Mutating a nanobody against a bacterial single-stranded DNA-binding protein

The target was a single-stranded DNA-binding protein, or possibly one domain of it, from a Lentimicrobiaceae bacterium.

Target sequence: MGTLENSVQLIGRPGNDPEVRTVGNRKLARFSLATNDHYYNDNHELETSTSWHNIVAWGKIAESVEKHVKKGKKIAIEGRLRTRVYEKDGKKNYITEITVNEFLLIDYTSEETETDNKQ

Starting nanobody, numbered sequentially along the chain: QVQLQESGGGLVQAGGSLRLSCAASGSDIRYNPSGWYRQAPGKQRELVAAIYDDDDTDYANSVKGRFTISRDNAANTVYLQMNSLKPEDTAVYYCNVDVLYPGLGHDDYWGQGTQVTVSS

Every structure, gain, loss and neutral effect described here was estimated by computation, not measured.

Round 1. Mutating the binder's aspartate 28 to isoleucine, in CDR1, made no appreciable difference in silico. The aspartate had rested against target Val85, whereas the isoleucine only grazed target Glu87. A hydrophobic side chain apparently found little to bury here, and the starting design remained the parent sequence.

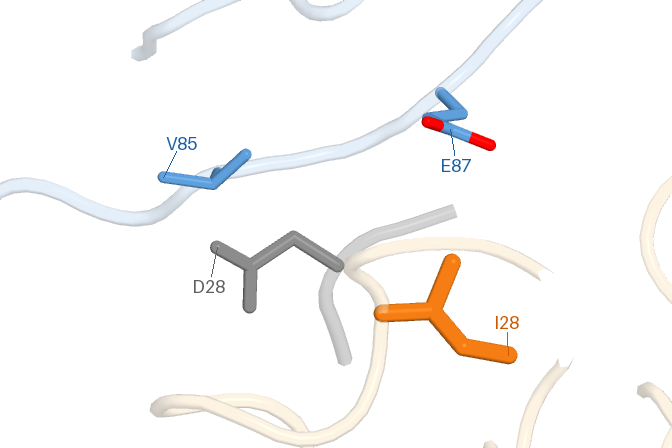
Aspartate 28 to isoleucine near target Val85 and Glu87, with the old side chain gray, the new one orange and target residues blue, as in all the close-ups. Only one of the repeated predictions is pictured each time, with dashes for its possible hydrogen bonds; only those that persist from model to model count as bonds in the text.

Round 2. With tyrosine 101 to phenylalanine, in CDR3, the nanobody was neither a better nor a poorer predicted binder. Both rings lay against target Tyr86 and Lys88, and both residues hydrogen-bonded through their backbone to target Arg30. Despite some contact shifts elsewhere, the tyrosine hydroxyl therefore seemed dispensable. The mutation was not kept.

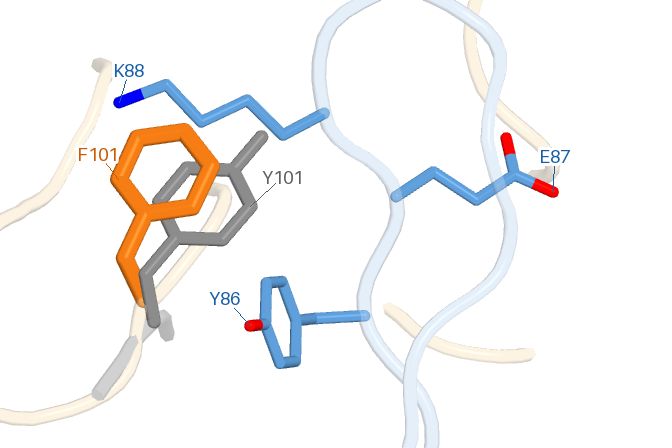
Tyrosine 101 to phenylalanine beside target Tyr86, Glu87 and Lys88.

Round 3. Tyrosine 52 to tryptophan, in CDR2, outperformed the parent sequence in silico. The tyrosine had contacted target Arg26 and Trp58 and hydrogen-bonded to the backbone of target Asn25. Tryptophan gave up that bond but kept both neighbours and also reached target Val23, so its broader ring probably covered this patch more fully. Next door, binder Asp53 gained a salt bridge to target Arg82, while several CDR1 contacts shifted. This variant became the parent sequence.

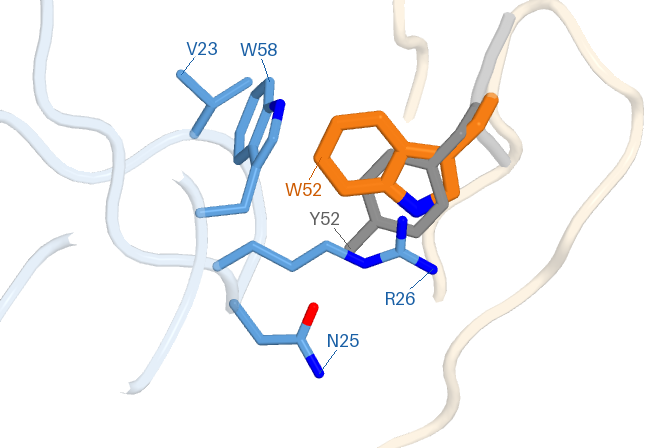
Tyrosine 52 to tryptophan among target Val23, Asn25, Arg26 and Trp58, with the earlier binder superimposed on the variant's pose.

Round 4. Two CDR3 mutations, proline 102 to glycine and glycine 105 to serine, together gave a better predicted binder. Proline had leaned on target Tyr86 and Ile95, whereas glycine made a backbone hydrogen bond to Tyr86. Glycine is flexible and has the backbone NH that proline lacks, which may have helped the loop settle there. Serine preserved the backbone bond from position 105 to target Arg30, though binder Gly103 and Leu104 lost theirs. Neither mutation could be credited alone, and both joined Trp52 in the parent sequence.

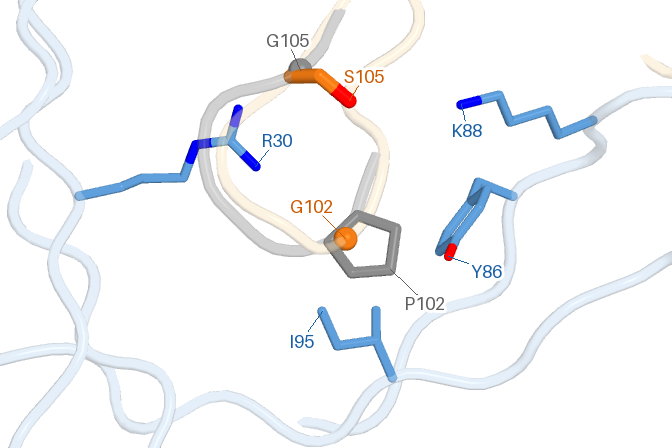
Proline 102 to glycine and glycine 105 to serine, with target Arg30, Tyr86, Lys88 and Ile95.

Round 5. Combining the binder's arginine 30 to isoleucine, in CDR1, with leucine 100 to alanine, in CDR3, produced a much poorer predicted binder. Binder position 30 had no stable contact before or after. Alanine retained leucine's backbone hydrogen bond to target Arg84 but no longer reached target Leu28, and binder Ser105 lost its bond to target Arg30. The missing hydrophobic contact was a plausible cause, although this pair could not establish that. Both mutations were dropped.

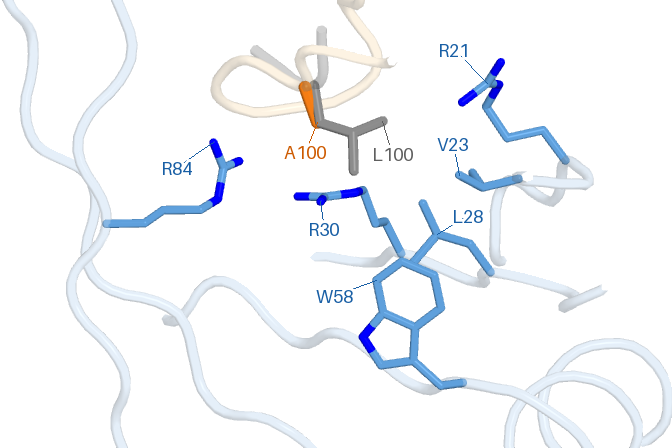
Leucine 100 to alanine, surrounded by target Val23, Leu28, Arg30, Trp58 and Arg84.

Round 6. Tyrosine 101 to glutamate underperformed by a wide margin in silico and was discarded. Glutamate kept the backbone bond to target Arg30 and still touched target Tyr86, but it lost the contact with target Lys88 and formed no salt bridge in its place. Since phenylalanine had been tolerated, the site appeared to prefer a broad, uncharged ring, even with a lysine nearby.

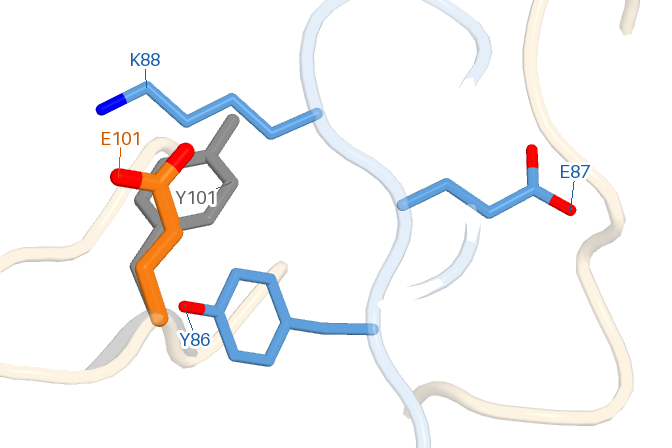
Tyrosine 101 to glutamate next to target Tyr86, Glu87 and Lys88.

Round 7. When tyrosine 101 to phenylalanine was paired with histidine 106 to proline, also in CDR3, the result was a far poorer predicted binder. The variant could not be placed reliably on the target, so its contacts were unknown. In the parent sequence, His106 lay against target Arg21 and hydrogen-bonded to it. Phenylalanine had been neutral in an earlier background, making proline the likelier cause, since it removes the polar ring and constrains the backbone. Neither mutation was retained.

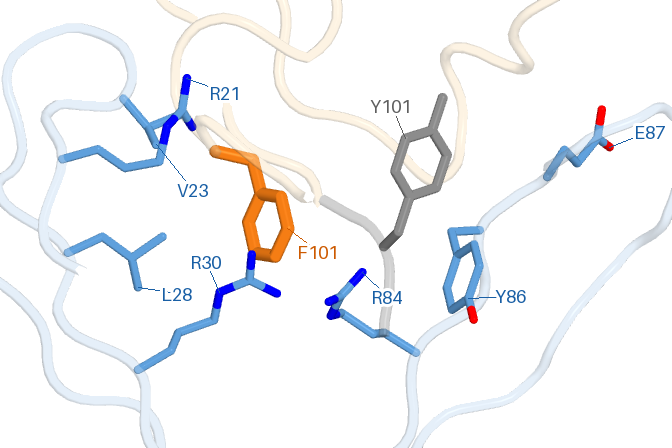
Tyrosine 101 to phenylalanine near target Arg30, Arg84, Tyr86 and Glu87, with the variant superimposed on the parent's pose.

Round 8. The binder's arginine 30 to isoleucine and asparagine 32 to leucine, both in CDR1, jointly underperformed severely in silico. No trustworthy arrangement of the complex emerged. Neither original residue touched the target consistently in the parent sequence, although Asn32 had hydrogen-bonded to target Arg84 in the starting design. The contacts thus offered no explanation, though two new hydrophobic side chains might have disturbed the loop's shape. The pair was set aside.

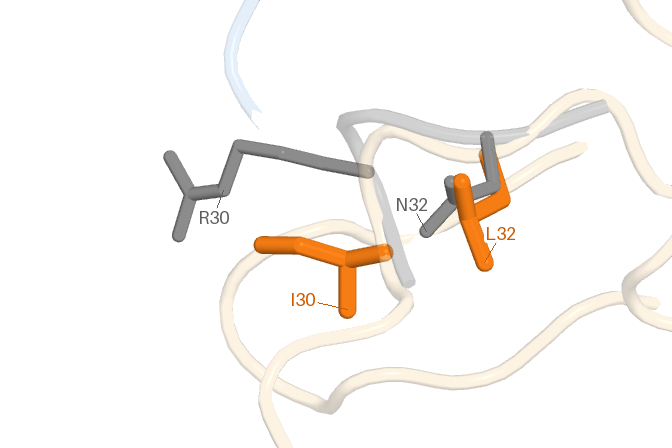
Arginine 30 to isoleucine and asparagine 32 to leucine, superimposed on the parent's pose, with no target residue near enough to draw.

Round 9. Aspartate 54 to serine, in CDR2, left the nanobody a comparable predicted binder. Neither residue made a lasting contact with the target, which suggested that this particular negative charge mattered little. Nearby binder Asp56 lost its salt bridge to target Arg26 without an evident cost. The parent sequence kept its aspartate.

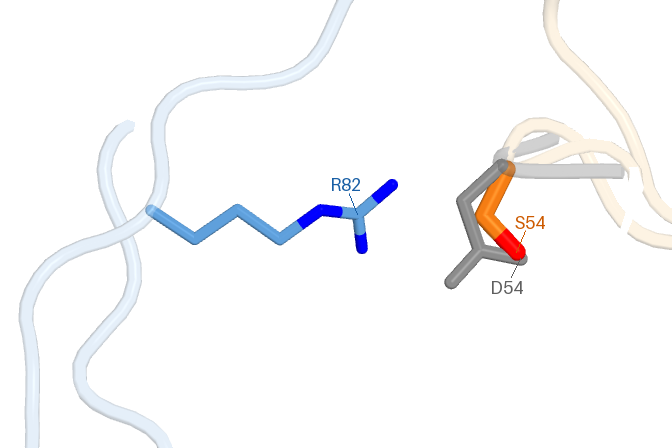
Aspartate 54 to serine, shown with target Arg82.

Round 10. A variant carrying glycine 26 to leucine, in CDR1, and serine 105 to tyrosine, in CDR3, was a much poorer predicted binder. Binder position 26 stayed out of steady contact. Serine 105 had made a backbone hydrogen bond to target Arg30, whereas tyrosine engaged nothing consistently, and binder Asp28 also lost its backbone bond to target Glu87. Added bulk could have reshaped either loop, so the effect could not be assigned to one mutation. Neither went forward.

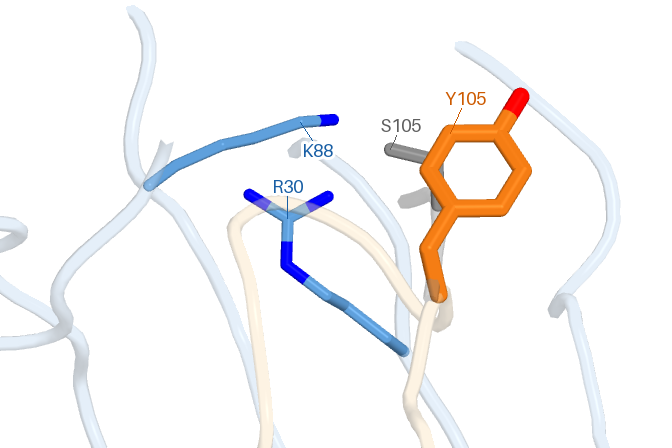
Serine 105 to tyrosine near target Arg30 and Lys88.

Round 11. Aspartate 54 to asparagine together with leucine 100 to glutamine underperformed in silico. Position 54 again stayed clear of the target. Glutamine kept the backbone bond to target Arg84 and exchanged the contact with target Leu28 for a hydrogen bond to target Arg30, while binder Tyr101 lost its own bond to that arginine. Given that position 54 had accepted serine, the more likely reading was that a polar contact at position 100 did not repay the lost hydrophobic one. The parent sequence was unchanged.

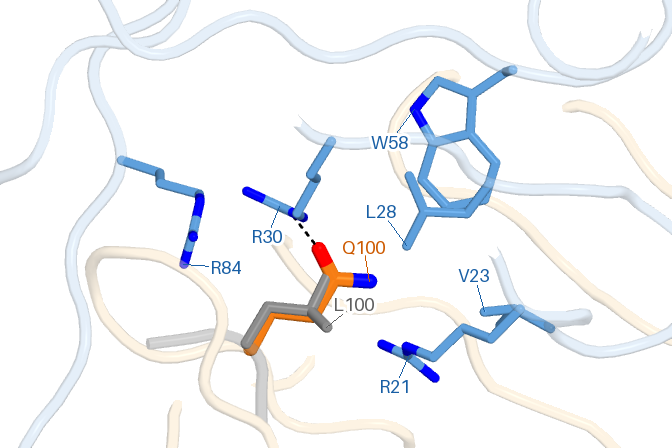
Leucine 100 to glutamine among target Leu28, Arg30, Trp58 and Arg84.

Round 12. On its own, leucine 100 to alanine made a far poorer predicted binder and was rejected. The backbone bond to target Arg84 survived, but the contact with target Leu28 disappeared, as did the backbone bonds from binder Tyr101 and Ser105 to target Arg30. This mutation was therefore enough to produce a loss like that in round 5. Leucine probably both filled a hydrophobic site and held the surrounding loop in position.

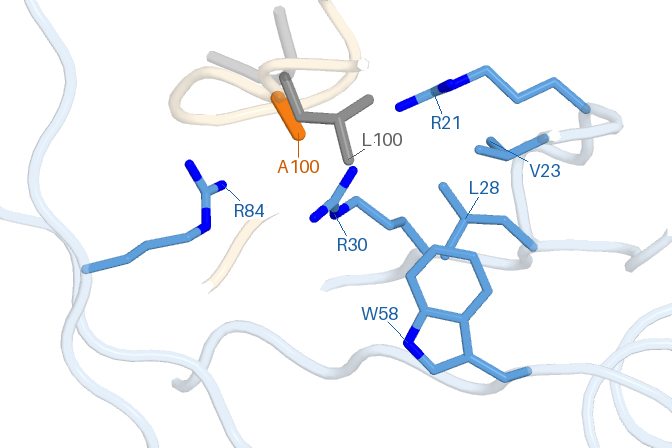
Leucine 100 to alanine alone, with target Val23, Leu28, Arg30, Trp58 and Arg84.

Round 13. The binder's aspartate 58 to asparagine, in CDR2, combined with leucine 100 to tyrosine, underperformed heavily in silico. The modelled placement was too uncertain to give contacts. Aspartate had touched target Asn25 and formed a salt bridge with target Arg26, which neutral asparagine cannot do. Tyrosine, meanwhile, may have been too large for leucine's place beside target Leu28. Either mutation could have been responsible, and both were abandoned.

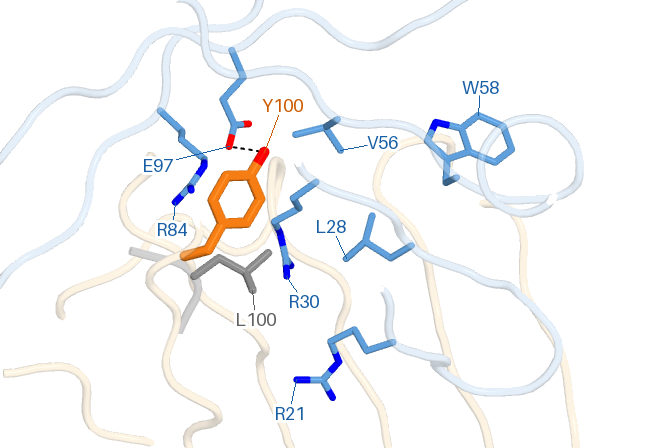
Leucine 100 to tyrosine near target Leu28, Arg30, Trp58 and Arg84, with the variant's placement uncertain.

Round 14. Changing the binder's tyrosine 31 to glutamate, in CDR1, yielded a much poorer predicted binder. Tyrosine had rested on target Val85, while glutamate instead formed a salt bridge with target Arg82. Binder Ser27 and Asp28 also lost their hydrogen bonds to target Glu87. The ring may have been holding CDR1 along this target strand, a role the new ion pair did not fill. Tyrosine stayed in the parent sequence.

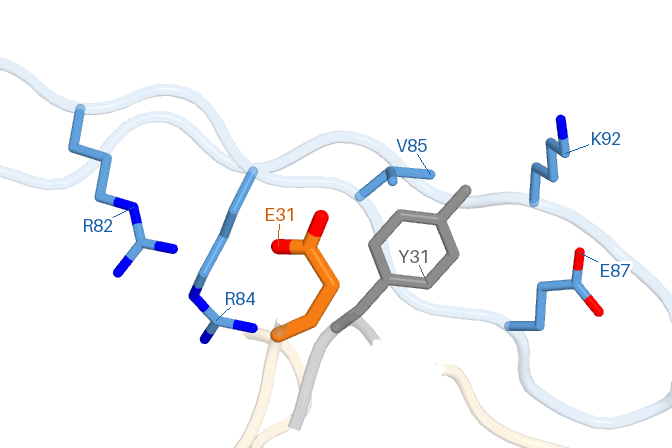
Tyrosine 31 to glutamate, with target Arg82, Arg84, Val85 and Glu87.

Round 15. Aspartate 28 to isoleucine and glycine 102 to proline, made together, greatly underperformed the parent sequence in silico. By now binder Asp28 made a backbone hydrogen bond to target Glu87, despite their like charges, and isoleucine lost it. Proline regained its old contacts with target Tyr86 and Ile95 but gave up glycine's backbone bond to Tyr86. That fitted a benefit from Gly102 without isolating it, because the neutral result for isoleucine in round 1 came from a different background. Neither mutation was adopted.

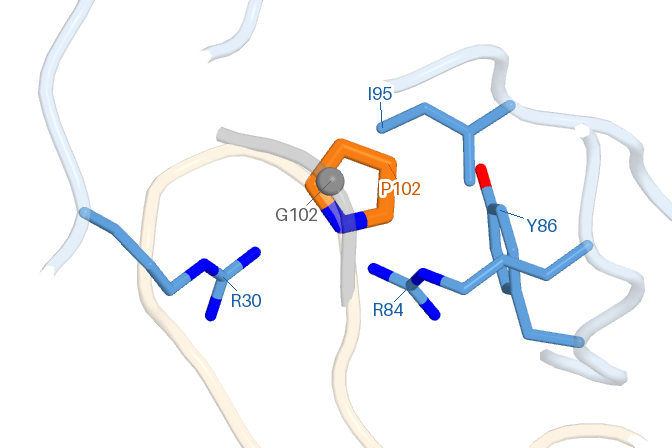
Glycine 102 to proline beside target Arg30, Arg84, Tyr86 and Ile95.

Round 16. Lengthening aspartate 53 to glutamate, in CDR2, gave a poorer predicted binder. Glutamate preserved the salt bridge to target Arg82 and even added close contact with it. Elsewhere, however, binder Leu100 traded target Leu28 for target Trp58, and binder Ser27 and Asp28 lost their bonds to target Glu87. The extra methylene may have nudged the whole nanobody out of its preferred fit. Aspartate was retained.

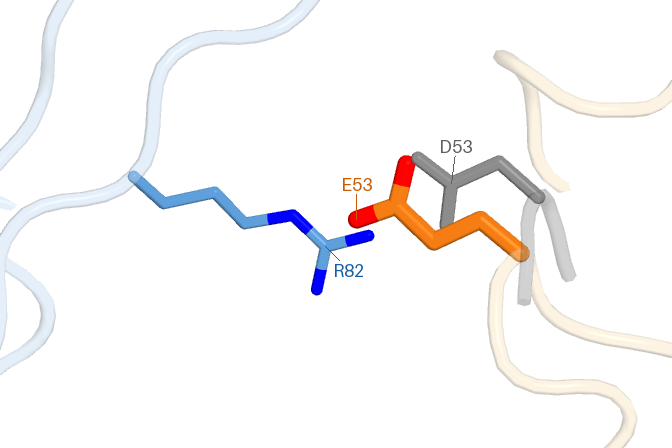
Aspartate 53 to glutamate opposite target Arg82.

Round 17. Histidine 106 to glutamine was a far poorer predicted binder and was not carried forward. It produced no dependable model of the complex. Glutamine can form hydrogen bonds, so polarity alone seemed insufficient, and histidine's flat ring against target Arg21 may have mattered too. The result also strengthened the suspicion that losing this histidine had hurt in round 7.

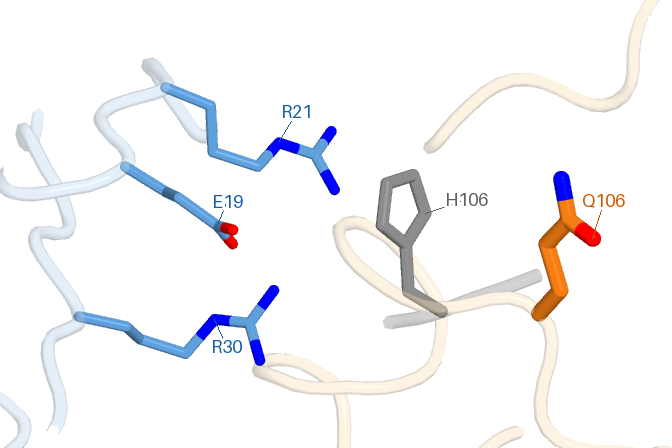
Histidine 106 to glutamine near target Glu19, Arg21 and Arg30, with the variant's placement uncertain.

Round 18. Tyrosine 101 to leucine underperformed sharply in silico, leaving the parent sequence as it was. The variant's position on the target could not be resolved with confidence. Of the replacements tried here, only phenylalanine had been tolerated, which suggested that the surface formed by target Tyr86 and Lys88 called for an aromatic ring and that hydrophobicity alone was not enough.

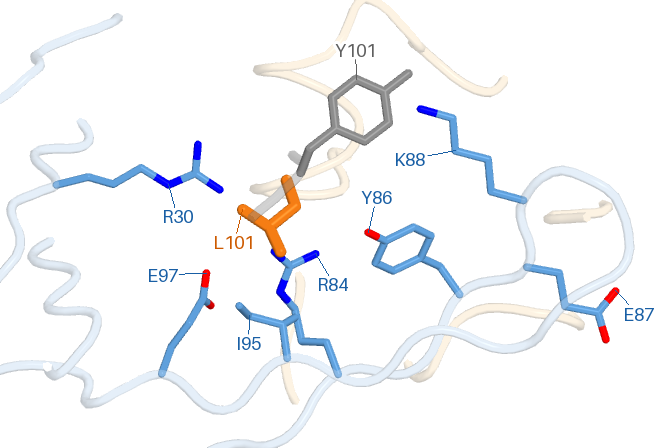
Tyrosine 101 to leucine near target Arg30, Tyr86, Lys88 and Ile95, with the variant's placement uncertain.

The best design overall came from round 4 and carried tyrosine 52 to tryptophan, proline 102 to glycine and glycine 105 to serine. It was a far better predicted binder than the starting nanobody, although its interface was modelled with only moderate confidence.

Final sequence: QVQLQESGGGLVQAGGSLRLSCAASGSDIRYNPSGWYRQAPGKQRELVAAIWDDDDTDYANSVKGRFTISRDNAANTVYLQMNSLKPEDTAVYYCNVDVLYGGLSHDDYWGQGTQVTVSS

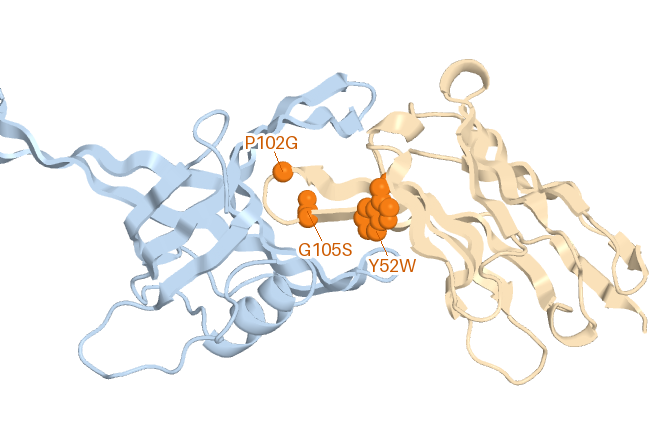
The whole final complex, with the target pale blue, the binder pale orange and the side chains that differ from the start as orange spheres.

In CDR3, the predictions favored leucine at binder position 100 against target Leu28, an aromatic ring at 101 against target Tyr86 and Lys88, and histidine at 106 against target Arg21. Glycine at 102 and serine at 105 were favored as a pair, in a loop whose backbone hydrogen-bonded to target Arg30, Arg84 and Tyr86. In the other loops, they favored tryptophan at 52 across target Val23, Arg26 and Trp58, tyrosine at 31 on target Val85, and the short aspartate at 53 facing target Arg82. Binder Asp56 and Asp58 paired with target Arg26, and binder Asp98 and Asp108 with target Arg21, but none of these was mutated alone.

The predictions argued against shrinking Leu100, removing the ring at binder position 31, 101 or 106, and lengthening Asp53. More tentatively, they also disfavored a polar residue at 100 and added bulk at 100 or 105. Although the site was rich in arginine and lysine, every glutamate introduced gave a poorer predicted binder, so the favored approach was to preserve well-fitted side chains and backbone hydrogen bonds before adding charge.